The starting design was an antibody Fv, modelled against an AsnC/Lrp-family transcription regulator's ligand-binding-domain protein, with its long CDR-H3 loop lying across a helix and the neighbouring strand. Every structure and outcome described here came from computational prediction, not measurement. Residues are numbered sequentially along each chain.

Target sequence: MVPFFVQIKCKLGQSYTVANALAEAEIASEIYSTAGNYDLLVKFYVDNNTDIGHFINEKVQVIPGIQDTLTIITFKAFGAR

Starting design: VH: QVQLVQSGAEVKKPGSSVKVSCKASGGTFPVRIISWVRQAPGQGLEWMGWIDLLIGKTNYAQKFQGRVIITADESSNTAYMELNSLKSEDTAVYYCAKERLQVSSSPPFTIRSFPDIWGQGTMVTVSS VL: DIVLTQTPLSLPVSLGDQASISCRSSQSPLNKEISEFRHWYLQKPGQSPKLLIYKVSNRASGVPDRFSGSGSGTDFTLKISRVEAEDLGVYFCSQTGEGNRQTFGAGTKLELK

In CDR-H3, heavy-chain L101, Q102 and V103 followed the helix from target E24 to Y16, while P107, F109 and I111 reached toward the strand around target I31 and S33. Heavy-chain R32 and K98 met the loop residue target E26, and heavy-chain L54 and I55 rested on target Y45. Light-chain K55 hydrogen-bonded to target Y16. This design served as the first lead.

Round 1 introduced heavy-chain L101V+S104I. L101 had rested on target A23, and S104 had grazed target Y16. Carrying both mutations, the Fv was predicted to be a far weaker binder than the current lead. V101 hardly reached A23, and I104 still only grazed Y16. The pose shifted, with heavy-chain R32 leaving target E26 and A28 and heavy-chain F29 moving in. Two β-branched residues may have distorted the loop, but their effects could not be separated.

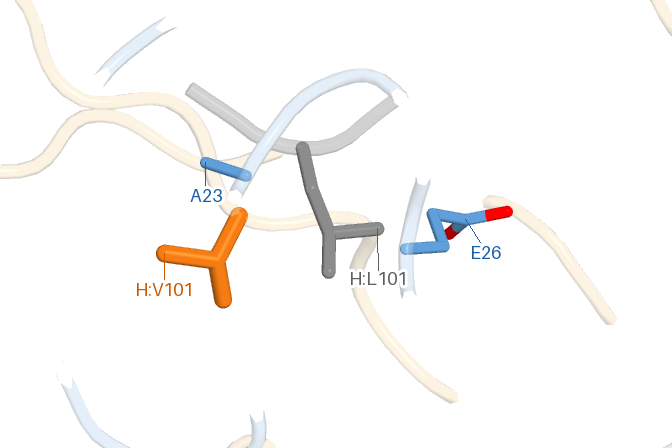
Heavy-chain L101V beside target A23 and E26, with the old side chain in gray, the new one in orange and target residues in blue. Only one of the repeated predictions is pictured each time, with dashes for its possible hydrogen bonds; the text follows the consensus of the predictions, so the two can differ.

Round 2 tested heavy-chain F109N. The phenylalanine had nestled among target S15, Y16, A19, S33 and L40. Against the current lead, the mutation was computed to be far worse. N109 only brushed target Y16 and I31, and heavy-chain P107 lost target S33. A small polar amide probably could not fill a partly hydrophobic hollow suited to an aromatic ring.

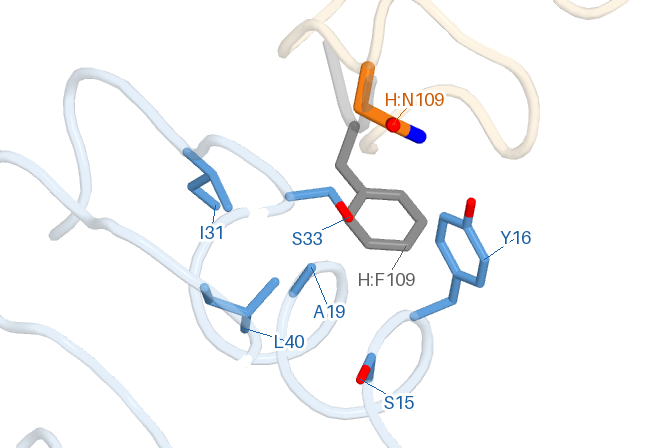
Heavy-chain F109N with target S15, Y16, A19, I31, S33 and L40.

Round 3 combined heavy-chain I55S+K98S. I55 had lain against target Y45, and K98 had formed a salt bridge with target E26. Judged against the current lead, the variant's predicted hold was far looser. It could not be placed reliably on the target, so no new contacts could be assigned. Losing a hydrophobic contact and a charge pair together was a plausible cause, with the share of each unknown.

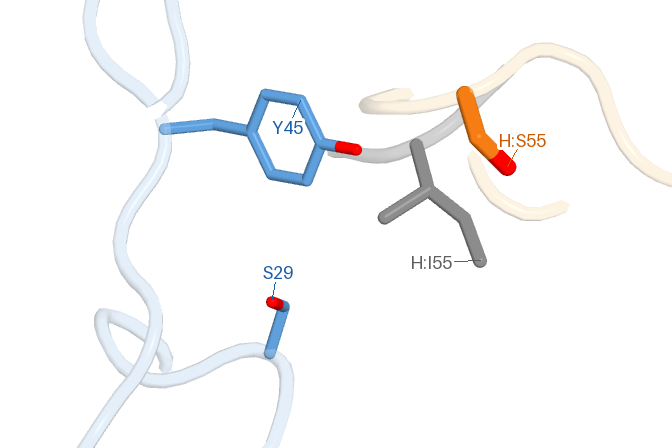
Heavy-chain I55S with target S29 and Y45.

Round 4 examined heavy-chain S113F, at a CDR-H3 position with no consistent target contact. The variant's predicted affinity increased, and it became the current lead. F113 also stayed clear of the target, so its contacts did not explain the gain. The ring may have steadied the base of the long loop.

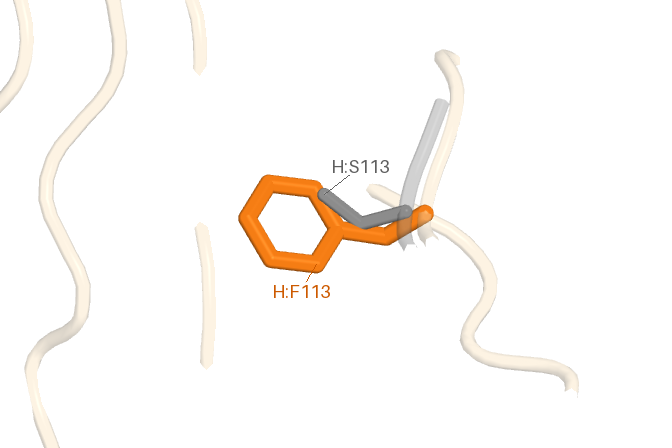
Heavy-chain S113F, with no target residue near enough to be drawn.

Round 5 introduced heavy-chain V103F. The valine had fitted against target Y16, A19 and N20, with a backbone hydrogen bond to N20. With this mutation adopted, the target was expected to be held far more weakly than by the current lead. The model yielded no dependable pose. Where the backbone approached the helix so closely, there was probably too little room for a phenyl ring.

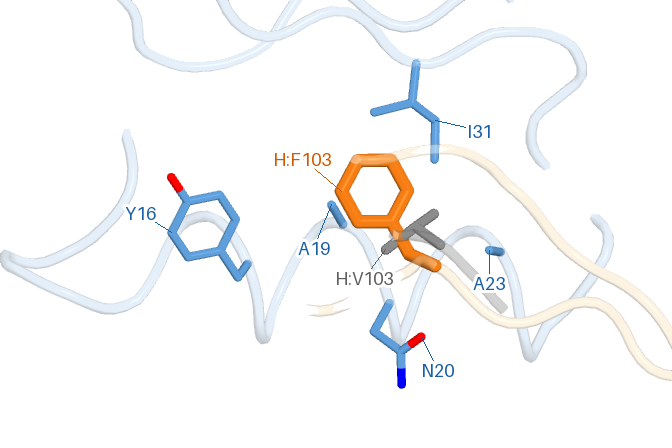
Heavy-chain V103F with target Y16, A19, N20, A23 and I31.

In round 6, heavy-chain P107T replaced a proline that sat against target S33. The predicted verdict was a large impairment relative to the current lead. T107 kept that contact and heavy-chain F29 reached target I27, while a salt bridge present in the lead, from heavy-chain R100 to target E24, disappeared. Because the local contact survived, proline's value may have lain in constraining the loop backbone.

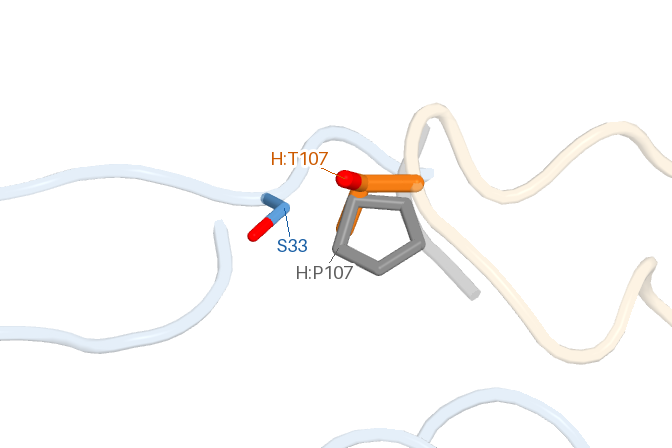
Heavy-chain P107T beside target S33.

Round 7 tested heavy-chain K98Y, removing the lysine paired with target E26. Carrying it, the Fv was predicted to bind about as well as the current lead, which was retained. Y98 lay against E26 and hydrogen-bonded to it, apparently substituting for the charge pair. The bridge from heavy-chain R100 to target E24 was again absent, which suggested that its loss had not been the main problem in round 6.

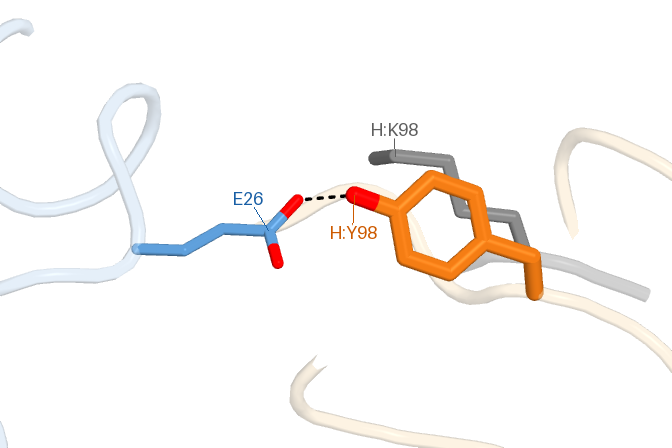
Heavy-chain K98Y beside target E26.

Round 8 paired heavy-chain F29L+F109W. In the current lead, F29 touched target K59, and F109 occupied the hollow between helix and strand. The computed comparison with the lead came out worse. L29 only grazed target A25. W109 retained the phenylalanine's partners, but heavy-chain P107 came away from target S33. The larger indole may have crowded the loop, although either mutation could have been responsible.

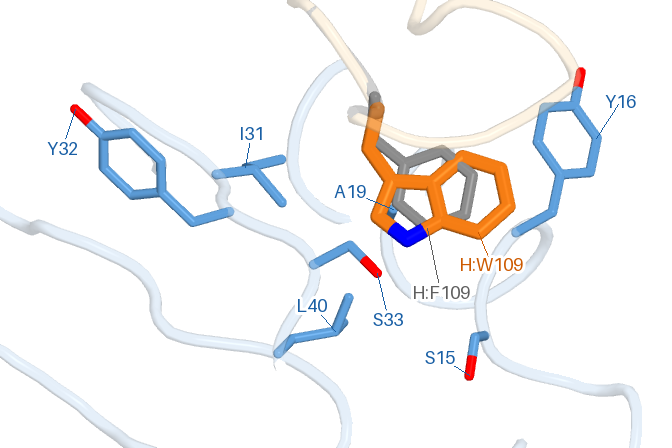
Heavy-chain F109W with target S15, Y16, A19, I31, Y32, S33 and L40.

Round 9 examined heavy-chain Q102L. The glutamine had lain along target E24 and hydrogen-bonded to both it and target N20. Beside the current lead, the variant's modelled grip was looser. L102 still touched E24 but could make neither hydrogen bond, and heavy-chain L101 slipped off target A23. This polar stretch of the helix appeared to need a polar partner.

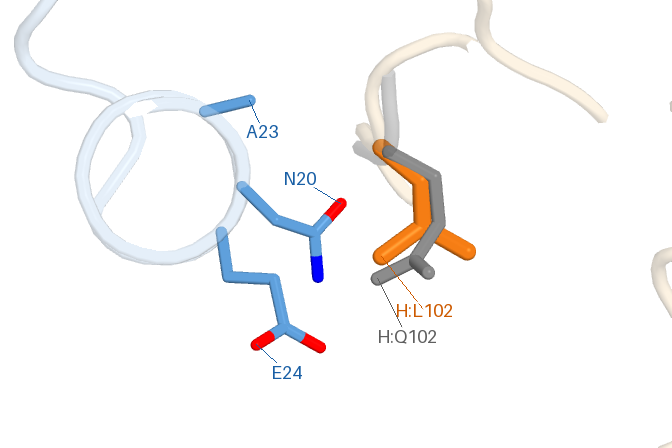
Heavy-chain Q102L with target N20, A23 and E24.

Round 10 combined heavy-chain G56D+F109Y. G56 had no regular target contact, whereas F109 met target S15, Y16, A19, S33 and L40. Predicted affinity rose, and both mutations entered the current lead. D56 remained off the target, Y109 kept the same partners, and heavy-chain I111 gained contact with target A28. Tyrosine plausibly preserved the ring's fit while offering a hydroxyl to nearby polar groups, but an indirect contribution from D56 could not be excluded.

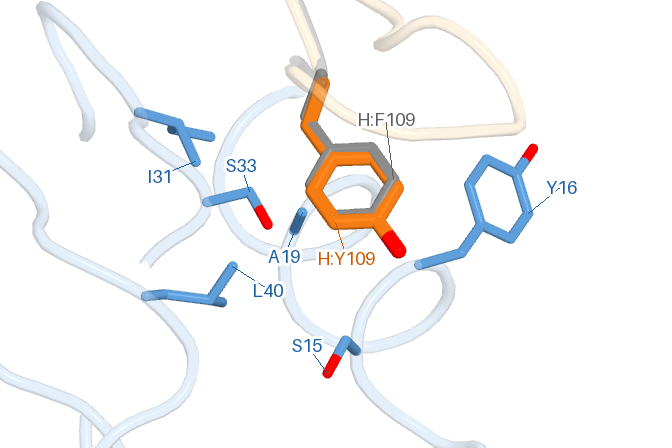
Heavy-chain F109Y with target S15, Y16, A19, I31, S33 and L40.

Round 11 introduced light-chain N31D, at a CDR-L1 position that did not consistently touch the target. With it, the target was expected to be held about as tightly as before, and the current lead stood. D31 made no lasting contact either, so the added charge was probably too remote to matter.

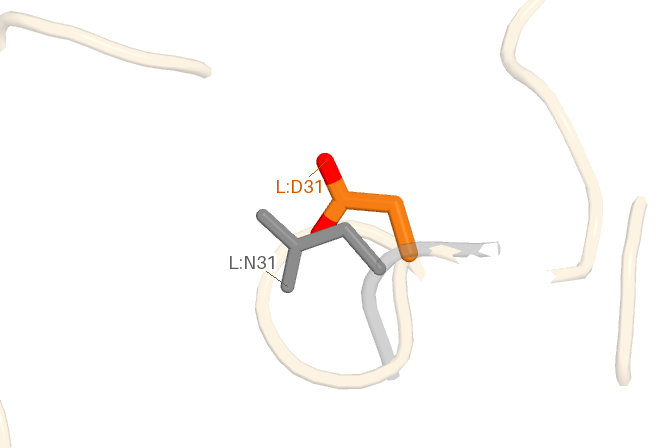
Light-chain N31D, with no target residue near enough to be drawn.

In round 12, heavy-chain F29V shortened a side chain that now rested on target E26 and I27. The predicted verdict was essentially no change, and the current lead was kept. V29 had no persistent target contact. Since F29 had also switched partners from model to model, its contacts were probably incidental.

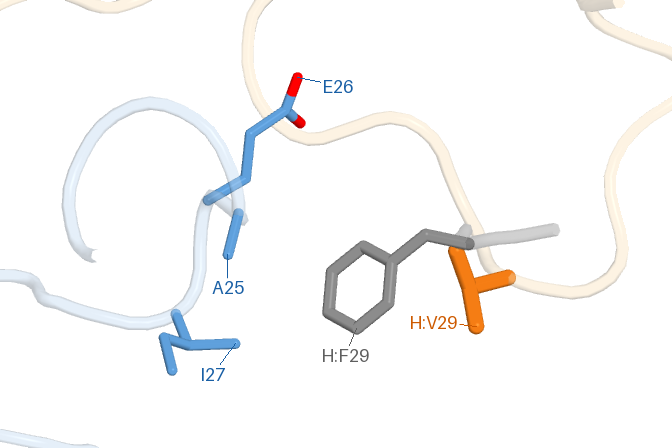
Heavy-chain F29V with target A25, E26 and I27.

Round 13 tested heavy-chain Y109W alone, replacing the tyrosine seated among target S15, Y16, A19, S33 and L40. Carrying tryptophan, the Fv was predicted to be a far weaker binder than the current lead. W109 touched the same residues, but heavy-chain I111 lost target A28. As in round 8, a nearby loop contact gave way, suggesting that the hollow accepted a single ring more readily than a fused pair.

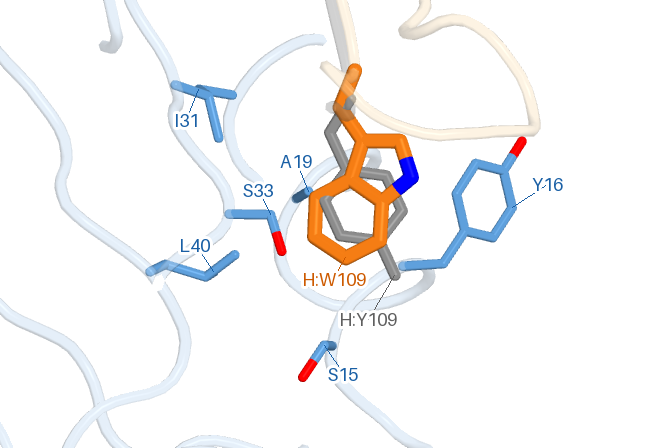
Heavy-chain Y109W with target S15, Y16, A19, I31, S33 and L40.

Round 14 paired heavy-chain K98R+P107T, altering the salt bridge to target E26 and the contact with target S33. Against the current lead, the pair was computed to be far worse. R98 scarcely reached E26 despite its charge, while T107 stayed on S33. Heavy-chain R32 gained a backbone hydrogen bond to E26, and heavy-chain I111 lost target A28. P107T had been very unfavorable alone and might have sufficed here, leaving the effect of arginine unresolved.

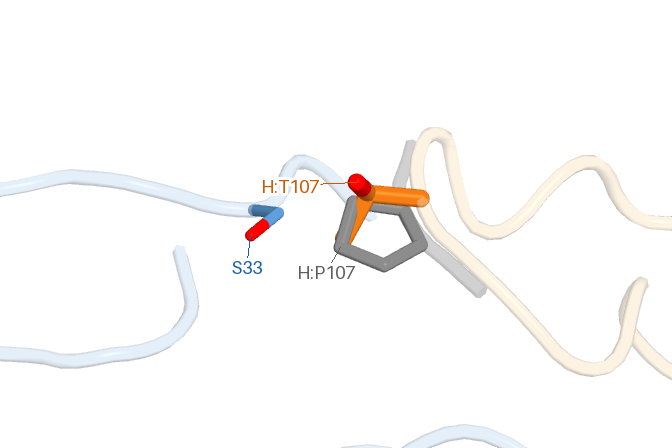
Heavy-chain P107T beside target S33.

Round 15 introduced heavy-chain L54I+E99V. L54 had lain on target S29 and Y45, and E99 had only skimmed target E26. The variant's predicted hold was looser than that of the current lead. I54 kept Y45 but traded S29 for target M1, and V99 still skimmed E26. Heavy-chain R32 shifted its packing from E26 to S29, and heavy-chain I111 left target A28. This rearrangement may have worsened the fit, though it could not be assigned to either mutation.

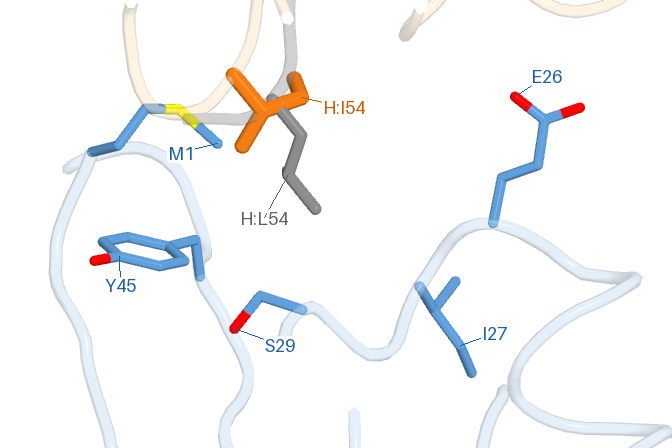
Heavy-chain L54I with target M1, E26, I27, S29 and Y45.

Round 16 examined heavy-chain R100I, which removed the arginine salt-bridged to target E24. Predicted affinity was roughly maintained, and the current lead stayed in place. I100 made no stable target contact. In agreement with round 7, the bridge seemed dispensable, perhaps because charge pairs exposed to water often contribute little.

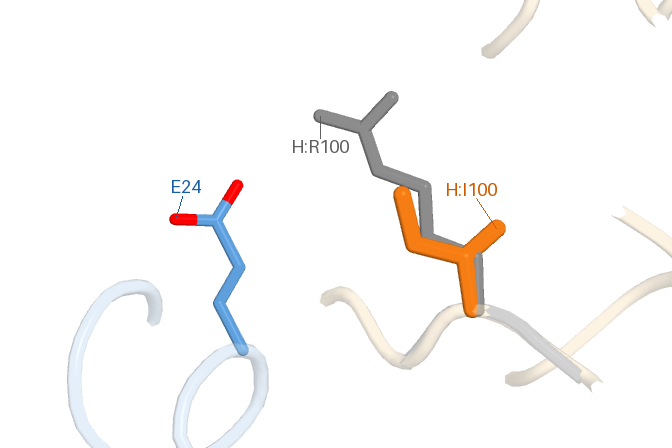
Heavy-chain R100I beside target E24.

Round 17 tested heavy-chain S104P, where the serine had only grazed target Y16. With proline adopted, the target was expected to be held more tightly, and the variant became the current lead. P104 itself still only grazed Y16. Heavy-chain S105 came off that residue, while heavy-chain Y109 gained contact with target I31. Proline probably acted through loop shape, favoring a conformation that seated the tyrosine better.

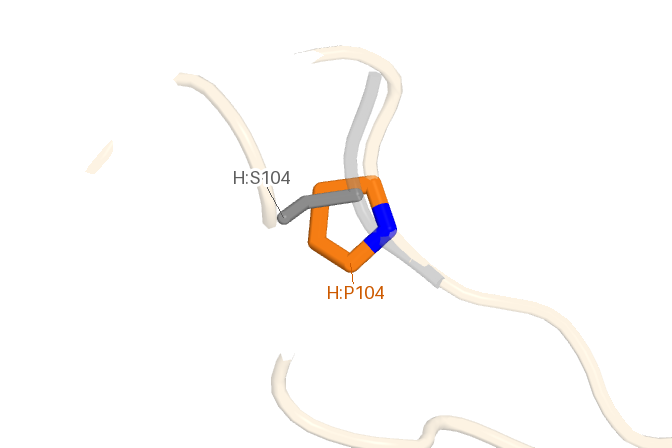
Heavy-chain S104P, with no target residue near enough to be drawn.

In round 18, heavy-chain P104F replaced that proline at the fringe of target Y16. The predicted verdict was impairment, so the current lead was retained. Despite its size, F104 barely reached Y16. Heavy-chain S105 returned to Y16, and heavy-chain Y109 lost both its contact with target I31 and a hydrogen bond to the Y16 backbone. This partial reversal of round 17 suggested that backbone restraint mattered more here than hydrophobic bulk.

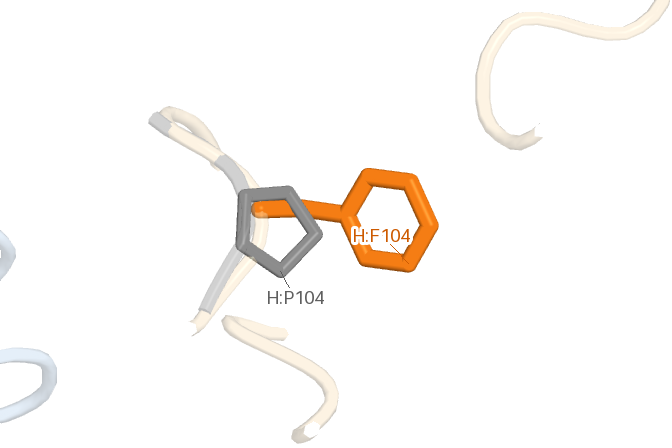
Heavy-chain P104F, with no target residue near enough to be drawn.

The best design overall came from round 17 and carried heavy-chain G56D+S104P+F109Y+S113F. It had a confidently modelled interface and was predicted to bind far better than the starting design.

Final design: VH: QVQLVQSGAEVKKPGSSVKVSCKASGGTFPVRIISWVRQAPGQGLEWMGWIDLLIDKTNYAQKFQGRVIITADESSNTAYMELNSLKSEDTAVYYCAKERLQVPSSPPYTIRFFPDIWGQGTMVTVSS VL: DIVLTQTPLSLPVSLGDQASISCRSSQSPLNKEISEFRHWYLQKPGQSPKLLIYKVSNRASGVPDRFSGSGSGTDFTLKISRVEAEDLGVYFCSQTGEGNRQTFGAGTKLELK

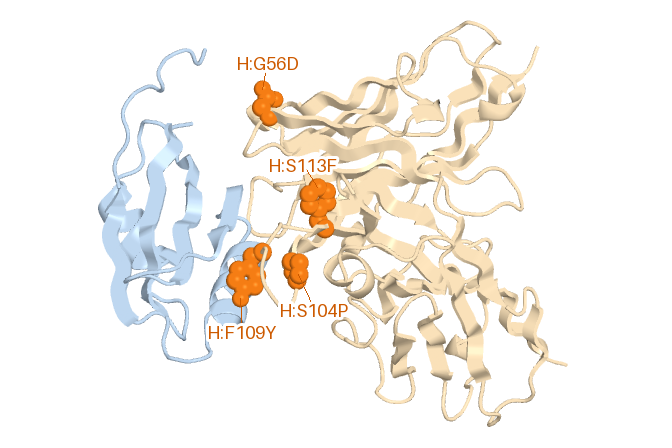
The whole final complex, with the target in pale blue, the binder in pale orange and side chains that differ from the start as orange spheres.

Taken together, the predictions favored a well-braced CDR-H3 spanning the target's helix and strand. The hollow lined by target S15, Y16, A19, I31, S33 and L40 suited a single aromatic ring at heavy-chain 109, where the final tyrosine also hydrogen-bonded to the Y16 backbone. Along the helix, the models favored a compact valine at heavy-chain 103 and a hydrogen-bonding glutamine at 102, facing target N20 and E24. Target E26 accepted either lysine or tyrosine at heavy-chain 98. Heavy-chain L54 and I55 on target Y45, and L101 on target A23, appeared worth keeping, although each was changed only alongside another mutation. Prolines at heavy-chain 104 and 107 and phenylalanine at 113 were favored, probably for their effect on loop shape, while heavy-chain 29 and 100 and light-chain 31 tolerated the single substitutions tried. The predictions argued against asparagine or tryptophan at heavy-chain 109, a bulky ring at 103, a nonpolar residue at 102, and replacing either proline.